# Side-chain changes in a nanobody designed against signal peptide, CUB and EGF-like domain-containing protein 2

Target sequence: MANALSWLILFCSLRIFLTGTSSPSPESNVDCQTQCLIDCKQGHYYTAGNCLECPTGFYCPGGQKAPRKCPLGTANELTAQVDITACQVCPDGYLSLESGAGCRACPDGYSCDPRSGVQRSCSPGQYSPEGESQCLGCPENHVCPDGKSKQHCLAGQEPDPSHTHCVTYARGSVSAEDMLICQPCPAGHFCAGSLTDTPPCPAGSYKPKEEILMPSSSSSFLPGVCHNILQWE

Starting nanobody (VHH): DVQLVESGGGLVQPGGSLRLSCAASESIFSINNMAWYRQGPGEQRELVAVIFSDGSTHYADSVKGRFTISRDNAKNMVYLLMSNLRPEDTAVYYCNRGDDGPWGQGTQVTVSS

Predicted structure:
Amino acid sequence: MANALSWLILFCSLRIFLTGTSSPSPESNVDCQTQCLIDCKQGHYYTAGNCLECPTGFYCPGGQKAPRKCPLGTANELTAQVDITACQVCPDGYLSLESGAGCRACPDGYSCDPRSGVQRSCSPGQYSPEGESQCLGCPENHVCPDGKSKQHCLAGQEPDPSHTHCVTYARGSVSAEDMLICQPCPAGHFCAGSLTDTPPCPAGSYKPKEEILMPSSSSSFLPGVCHNILQWE
Amino acid sequence: DVQLVESGGGLVQPGGSLRLSCAASESIFSINNMAWYRQGPGEQRELVAVIFSDGSTHYADSVKGRFTISRDNAKNMVYLLMSNLRPEDTAVYYCNRGDDGPWGQGTQVTVSS
């Protein structure tokens, strides 16, 4: 037992002497409680008896401190960096890689928060091109079916109210604010249901005027019913 | 070649406050991190505070809650407000971009009774 303590003190003193560390003060109190380890220079870190170069995505203060990862929203593409100032802020619309070694664009169809790293898919009727951090509203005369892109409607079509698909629209219909996208039930046609197809009235029947069909909260007698010519009195 | 000039140091009693200034010779703060470092007698230079290009900040544990880094991009100035100063804060303070560029002469801060 006493010999083990003597050997520990001897090994610690010998290590100090061999490594060329400076003489301590006259009291000679070197901190040898646990170990006499090699301190790594800045930009390096200690592992398994060696000093290794600090990897990309990290910075290394030196001594026996572990590598420190760059904060979210920042990245470090260089080795051997010393402190957090090596961590560069990603450009607008970019997120830091999980490794911390670079930045990549916010994927299309998502909004991105660079400081939290959170990605959220865009709602229907919105879009976000690659490299855009926010979901954008779908422009007029466009639809945004998948959150990733905007598509122009073809001639003779307009976006539905949610801007998810194009619908065919005839000249003379009411505005989109009335929530009627399709042509009203025209004279000479009947309309089964709220916004269904509008076939012509059968021979021997008629509908005298155009009617705007509105969704009913209950069962509806739609005003688009054809009338027999003999009954019109 | 951007030049960085530190000022505002001095002698102060424990518990006192100082505001350090760093003047840049040109507008660099919107694209660079800016930092304050300090170096005490016989010690290695250590990072004290950083303000990132996006305006976010980071502080060394020894100064967190007592020091505040800020900037004024229009004036090309970075500041370090030091409060509740302690004798161990005695050092030469430097501002730097954290690159390999030359360090300035710094500004001496001495905290003693």

The target is signal peptide, CUB and EGF-like domain-containing protein 2 from Neognathae, and the sequence shown may be a single domain. The site comprises the helical residues I84 and T85 and the loop residues T74, V82, D83, C87, Q88, V89 and R115. Numbering is sequential along each chain and follows no antibody scheme.

In the starting design, binder N33 in CDR1 hydrogen bonds to the backbone of target T85 and C87. From the framework, Y37 hydrogen bonds to target D83 and T85, and both Y37 and L47 lie against D83. In CDR2, V50 meets target T85, F52 spans target I84 and V89, D54 contacts target V89 and R115, and H58 rests on target I84.

All structures and binding effects here are computed predictions that would have to be confirmed by experiment. Each round is compared with the parent sequence, the best design up to that point.

## Round 1: D54Y

Binder D54 in CDR2, which rests against target V89 and forms a salt bridge with target R115, becomes tyrosine. Predicted affinity falls sharply, and the parent sequence is kept. The variant cannot be placed reliably on the target, so its contacts are uncertain. Loss of the charge pair is a likely cause, perhaps compounded by the bulk of the ring.

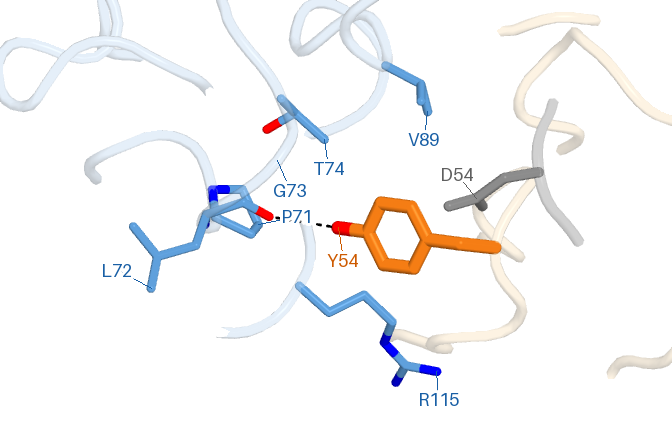
D54Y with target P71, L72, G73, T74, V89 and R115, showing the old side chain in gray, the new one in orange and target residues in blue. Throughout, dashed lines are the polar contacts of just the one model drawn; the text follows the consensus of the predictions, so the two can differ.

## Round 2: S56L

Leucine replaces S56, a CDR2 residue that only grazes target R115. The modelled interface improves, and S56L joins the parent sequence. L56 now lies against R115, and binder F52 gains a contact with target T74. Arginine has a hydrocarbon stem as well as a charged tip, so leucine probably adds nonpolar contact with a residue already held by the D54 salt bridge.

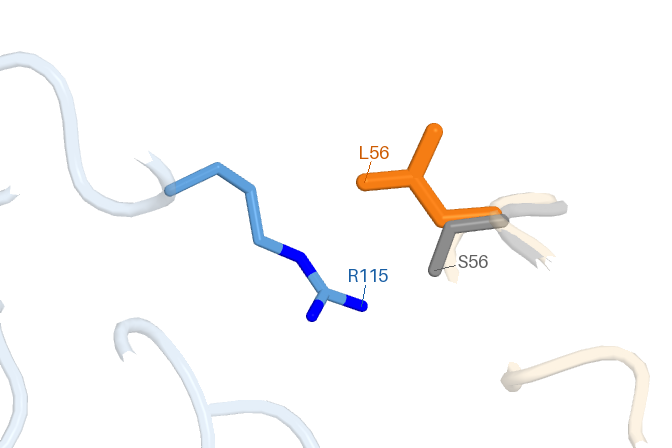
S56L beside target R115.

## Round 3: H58M+R97L

This round changes H58 in CDR2, which rests on target I84, and R97 in CDR3, which is in marginal contact with target T85. Predicted affinity falls, and neither change is retained. M58 reaches target P71 as well as I84, while L97 remains at the edge of T85. The contacts do not explain the decline, which could stem from losing the ring at 58, the charge at 97, or both.

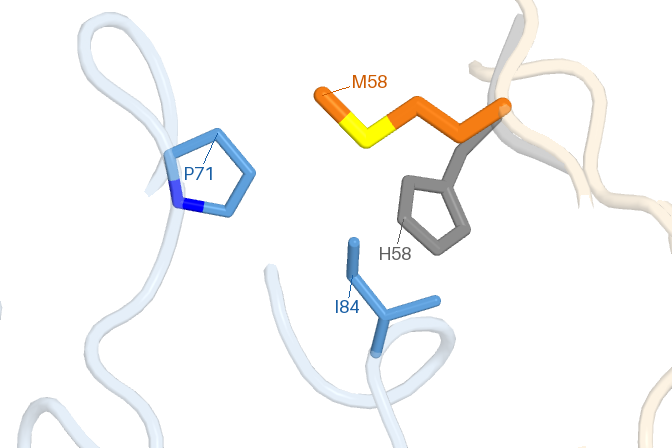
H58M with target P71 and I84.

## Round 4: S53V+D54W

Two CDR2 neighbours change together: S53, which brushes target V89, and D54, the partner of target V89 and R115. The result is a steep fall in predicted affinity, leaving the parent sequence in place. No dependable binding arrangement emerges. As in round 1, an aromatic ring replaces the acid that pairs with R115, although the valine may share responsibility.

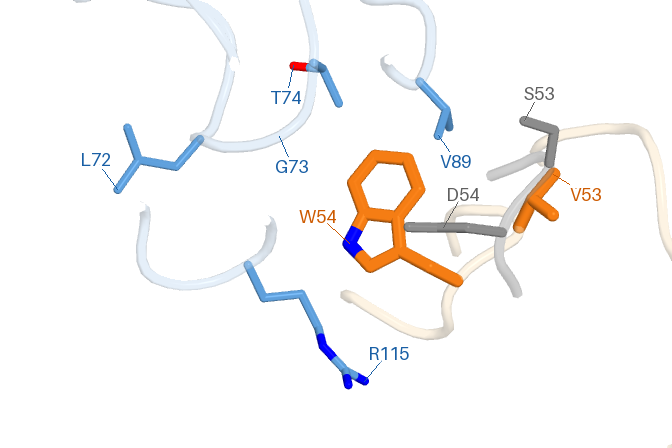
S53V+D54W with target L72, G73, T74, V89 and R115.

## Round 5: T57A

T57 in CDR2 has no consistent contact with the target and is shortened to alanine. Predicted affinity is essentially unchanged, and the change is not adopted. A57 likewise finds no steady partner, though binder F52 picks up target C87. The threonine side chain appears to contribute little to the interface.

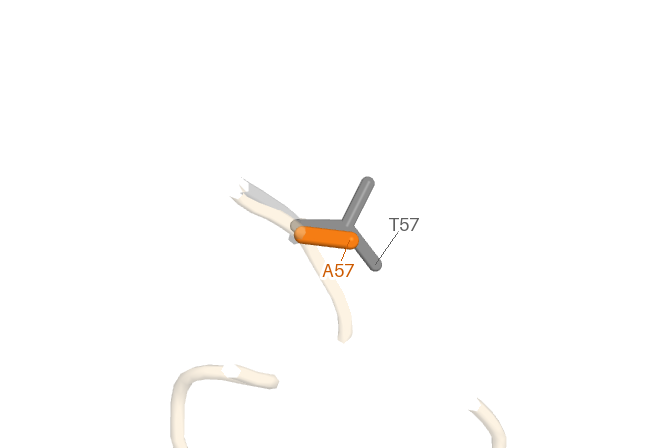
T57A, with no target residue near enough to be drawn.

## Round 6: I31F+H58Y

Phenylalanine replaces I31 in CDR1, which lightly touches target Q88, and tyrosine replaces binder H58 over target I84. The modelled interface holds about level, so the parent sequence stays. F31 makes no persistent contact, and Y58 still covers I84. One ring seems able to stand in for another at 58, although offsetting effects of the two changes cannot be excluded.

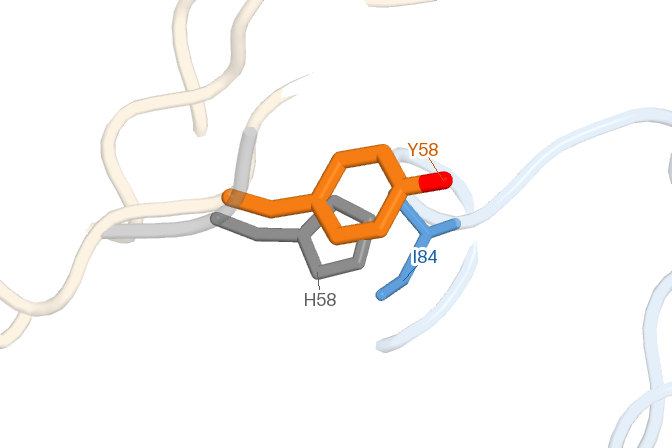
H58Y beside target I84.

## Round 7: R97K+D99S

Both changes lie in CDR3, where R97 skims target T85 and D99 has no regular target contact. Predicted affinity rises, and the pair is carried forward alongside S56L. K97 still only skims T85, while S99 comes just within reach of target V82, D83 and T85. With contacts so light, a plausible explanation is that removing the acid at 99 relieves repulsion from D83, while lysine preserves the positive charge at 97. Neither change is tested alone, so the gain belongs to the pair.

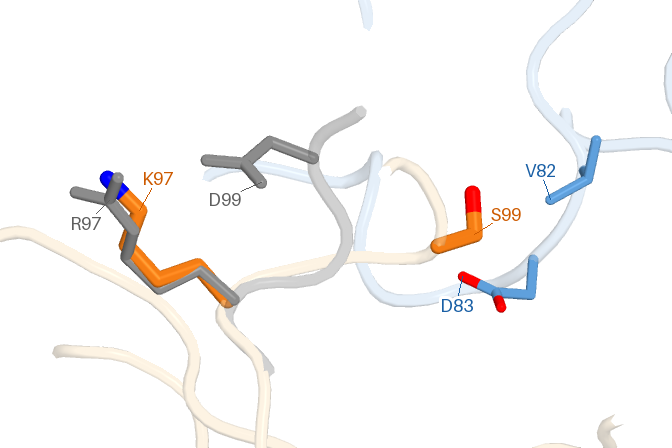
R97K+D99S with target V82 and D83, the old binder superimposed on the new pose.

## Round 8: F52R

Arginine takes the place of F52, the CDR2 ring that lies across target T74, I84 and V89. The modelled interface deteriorates, and phenylalanine is kept. Of those partners R52 retains only V89, and the salt bridge between binder D54 and target R115 disappears. Binder N32 gains contacts with target Q88 and V89, including a hydrogen bond to the V89 backbone. These apparently cannot make up for exchanging a broad nonpolar surface for a positive charge near R115.

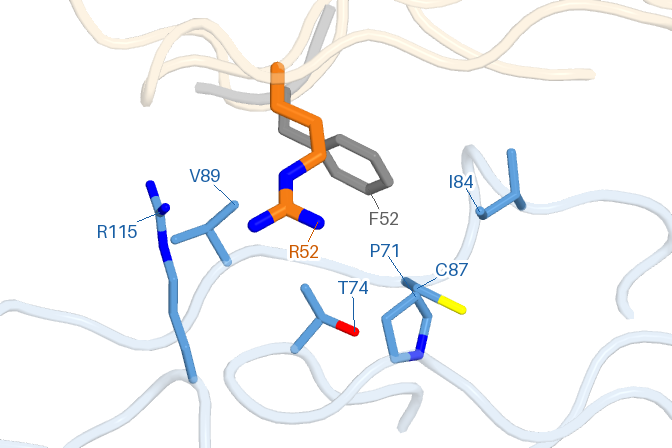
F52R among target P71, T74, I84, C87, V89 and R115.

## Round 9: N33Q

N33 in CDR1, which hydrogen bonds to the backbone of target T85 and C87, is lengthened by a methylene group to glutamine. Predicted affinity falls, and the change is discarded. Q33 sits against T85 and bonds to its backbone, but the C87 bond is gone, and binder F52 loses target T74. Binder N32 gains the same contacts as in round 8. Asparagine probably has the length needed to bridge both backbone sites.

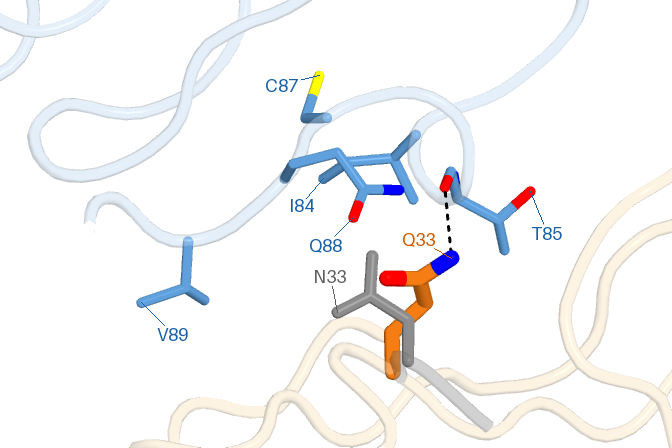
N33Q with target I84, T85, C87, Q88 and V89.

## Round 10: I31T

Binder I31, at the fringe of target Q88, becomes the smaller and more polar threonine. There is no appreciable shift in predicted affinity, and the parent sequence stands. T31 touches Q88 just as lightly. Together with round 6, this suggests a peripheral position that accepts varied side chains.

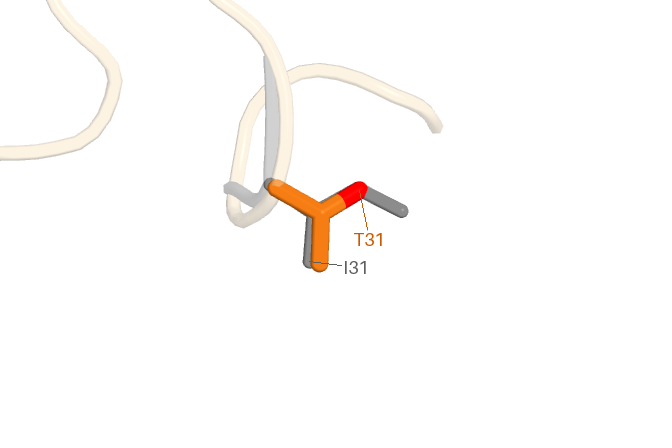
I31T, with no target residue within drawing distance.

## Round 11: N33H

Histidine replaces binder N33, the amide linking the backbone of target T85 and C87. The modelled interface deteriorates, so asparagine remains. H33 lies against T85, keeps that backbone bond and adds a hydrogen bond to target Q88, while binder N32 again engages Q88 and V89. As with glutamine, however, the C87 bond is lost. That bond, or the compact fit that permits it, seems to matter more than the added contacts.

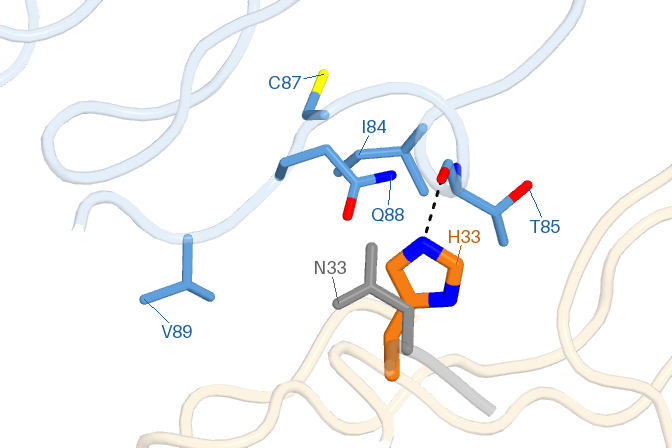
N33H with target I84, T85, C87, Q88 and V89.

## Round 12: K97S+G98I

K97 and G98 in CDR3, each in faint contact with target T85, become serine and isoleucine. Predicted affinity falls by a wide margin, and both changes are dropped. S97 has no steady contact, and I98 remains marginal to T85, differences too small to explain the result. The loop may need glycine's conformational freedom, or the positive charge at 97 that is also removed in round 3.

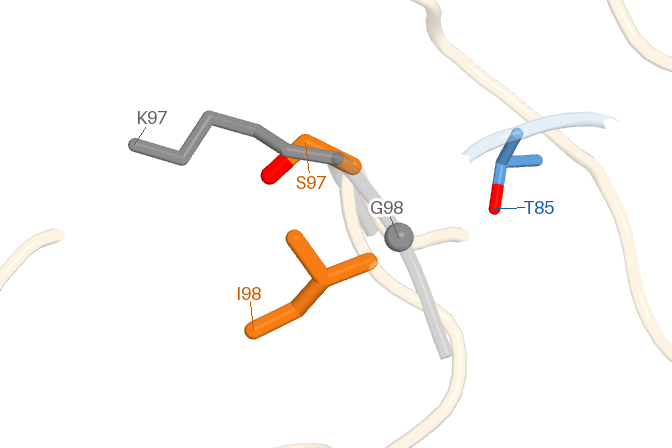
K97S+G98I near target T85.

## Round 13: S53D+L56Q

In CDR2, aspartate replaces S53 at the edge of target V89, and glutamine replaces L56 against target R115. The modelled interface deteriorates severely, and the parent sequence is retained. D53 still brushes V89 and Q56 still meets R115. The backbone of binder D54 even gains a hydrogen bond to R115, and binder H58 reaches target P71. The contacts alone therefore give no explanation, but a charge beside nonpolar V89, the loss of leucine's hydrophobic surface, or both may be costly.

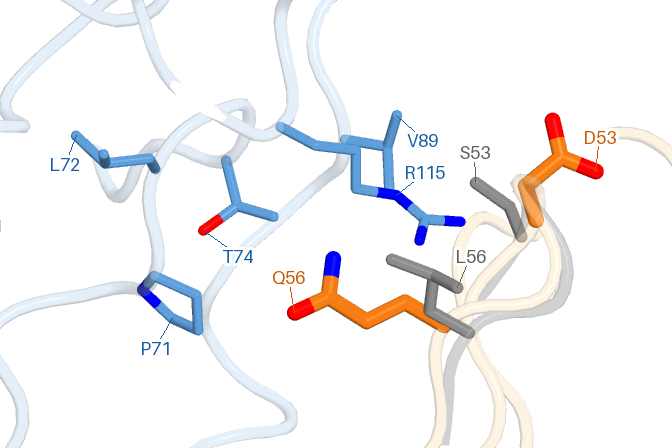
S53D+L56Q with target P71, L72, T74, V89 and R115.

## Round 14: D54Y+S99I

Tyrosine replaces binder D54, which touches target V89 and pairs with R115, while isoleucine replaces binder S99, which grazes target V82, D83 and T85. A large fall in predicted affinity follows, and neither change is kept. Y54 hydrogen bonds to the backbone of target L72 and lies against G73, T74, V89 and R115, and I99 rests on V82. However, the salt bridge is gone, binder L56 loses its contact with R115, and binder Y37 no longer lies against D83. Round 1 suggests that D54Y could account for the decline alone, leaving the effect of S99I unresolved.

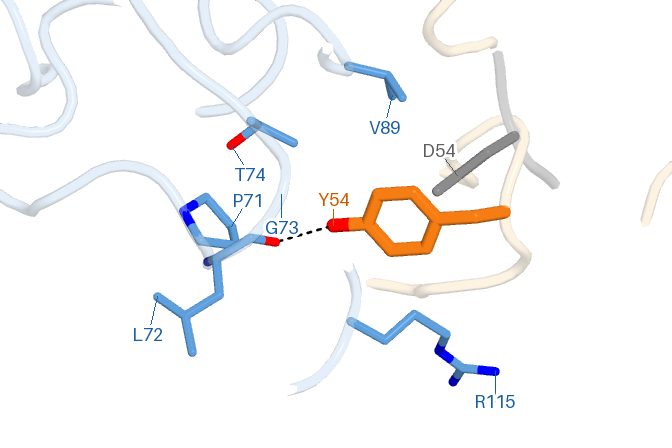
D54Y with target P71, L72, G73, T74, V89 and R115.

## Final design: S56L+R97K+D99S

The best design is the one from round 7. Its predicted affinity is far above that of the starting nanobody, and its interface is modelled with confidence.

Final sequence: DVQLVESGGGLVQPGGSLRLSCAASESIFSINNMAWYRQGPGEQRELVAVIFSDGLTHYADSVKGRFTISRDNAKNMVYLLMSNLRPEDTAVYYCNKGSDGPWGQGTQVTVSS

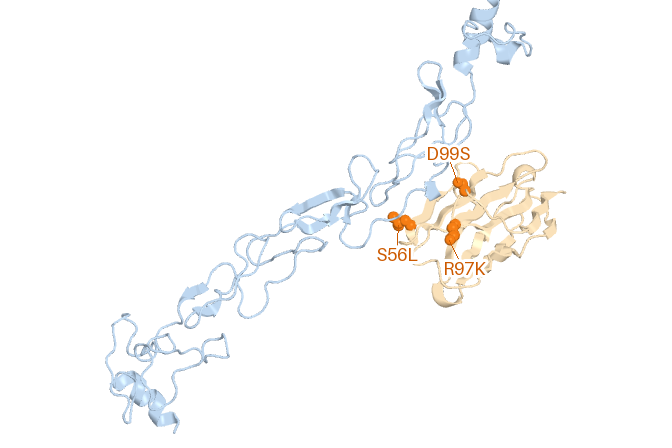
The whole final complex, with the target in pale blue, the binder in pale orange and the side chains of S56L+R97K+D99S as orange spheres.

## What the target wants from a binder

The predictions favor polar anchors set among nonpolar contacts. On the binder, asparagine at 33 bridges the backbone of target T85 and C87, and phenylalanine at 52 covers target T74, I84 and V89. Target R115 is best served by aspartate at 54 for its charge and leucine at 56 for packing. Binder Y37, L47 and V50 engage target D83 and T85, but no alternatives are tested there. Histidine, and apparently tyrosine, suits position 58 over target I84, while positions 31 and 57 tolerate the substitutions tried.

In CDR3, the predictions favor lysine, glycine and serine at 97 to 99, with the caveat that all the evidence comes from paired changes. They disfavor large aromatics at 54, arginine at 52, and glutamine or histidine at 33, as well as the combinations S53D+L56Q, H58M+R97L and K97S+G98I. In these models, extra contacts do not compensate for giving up the hydrogen bond to target C87 or the salt bridge to target R115.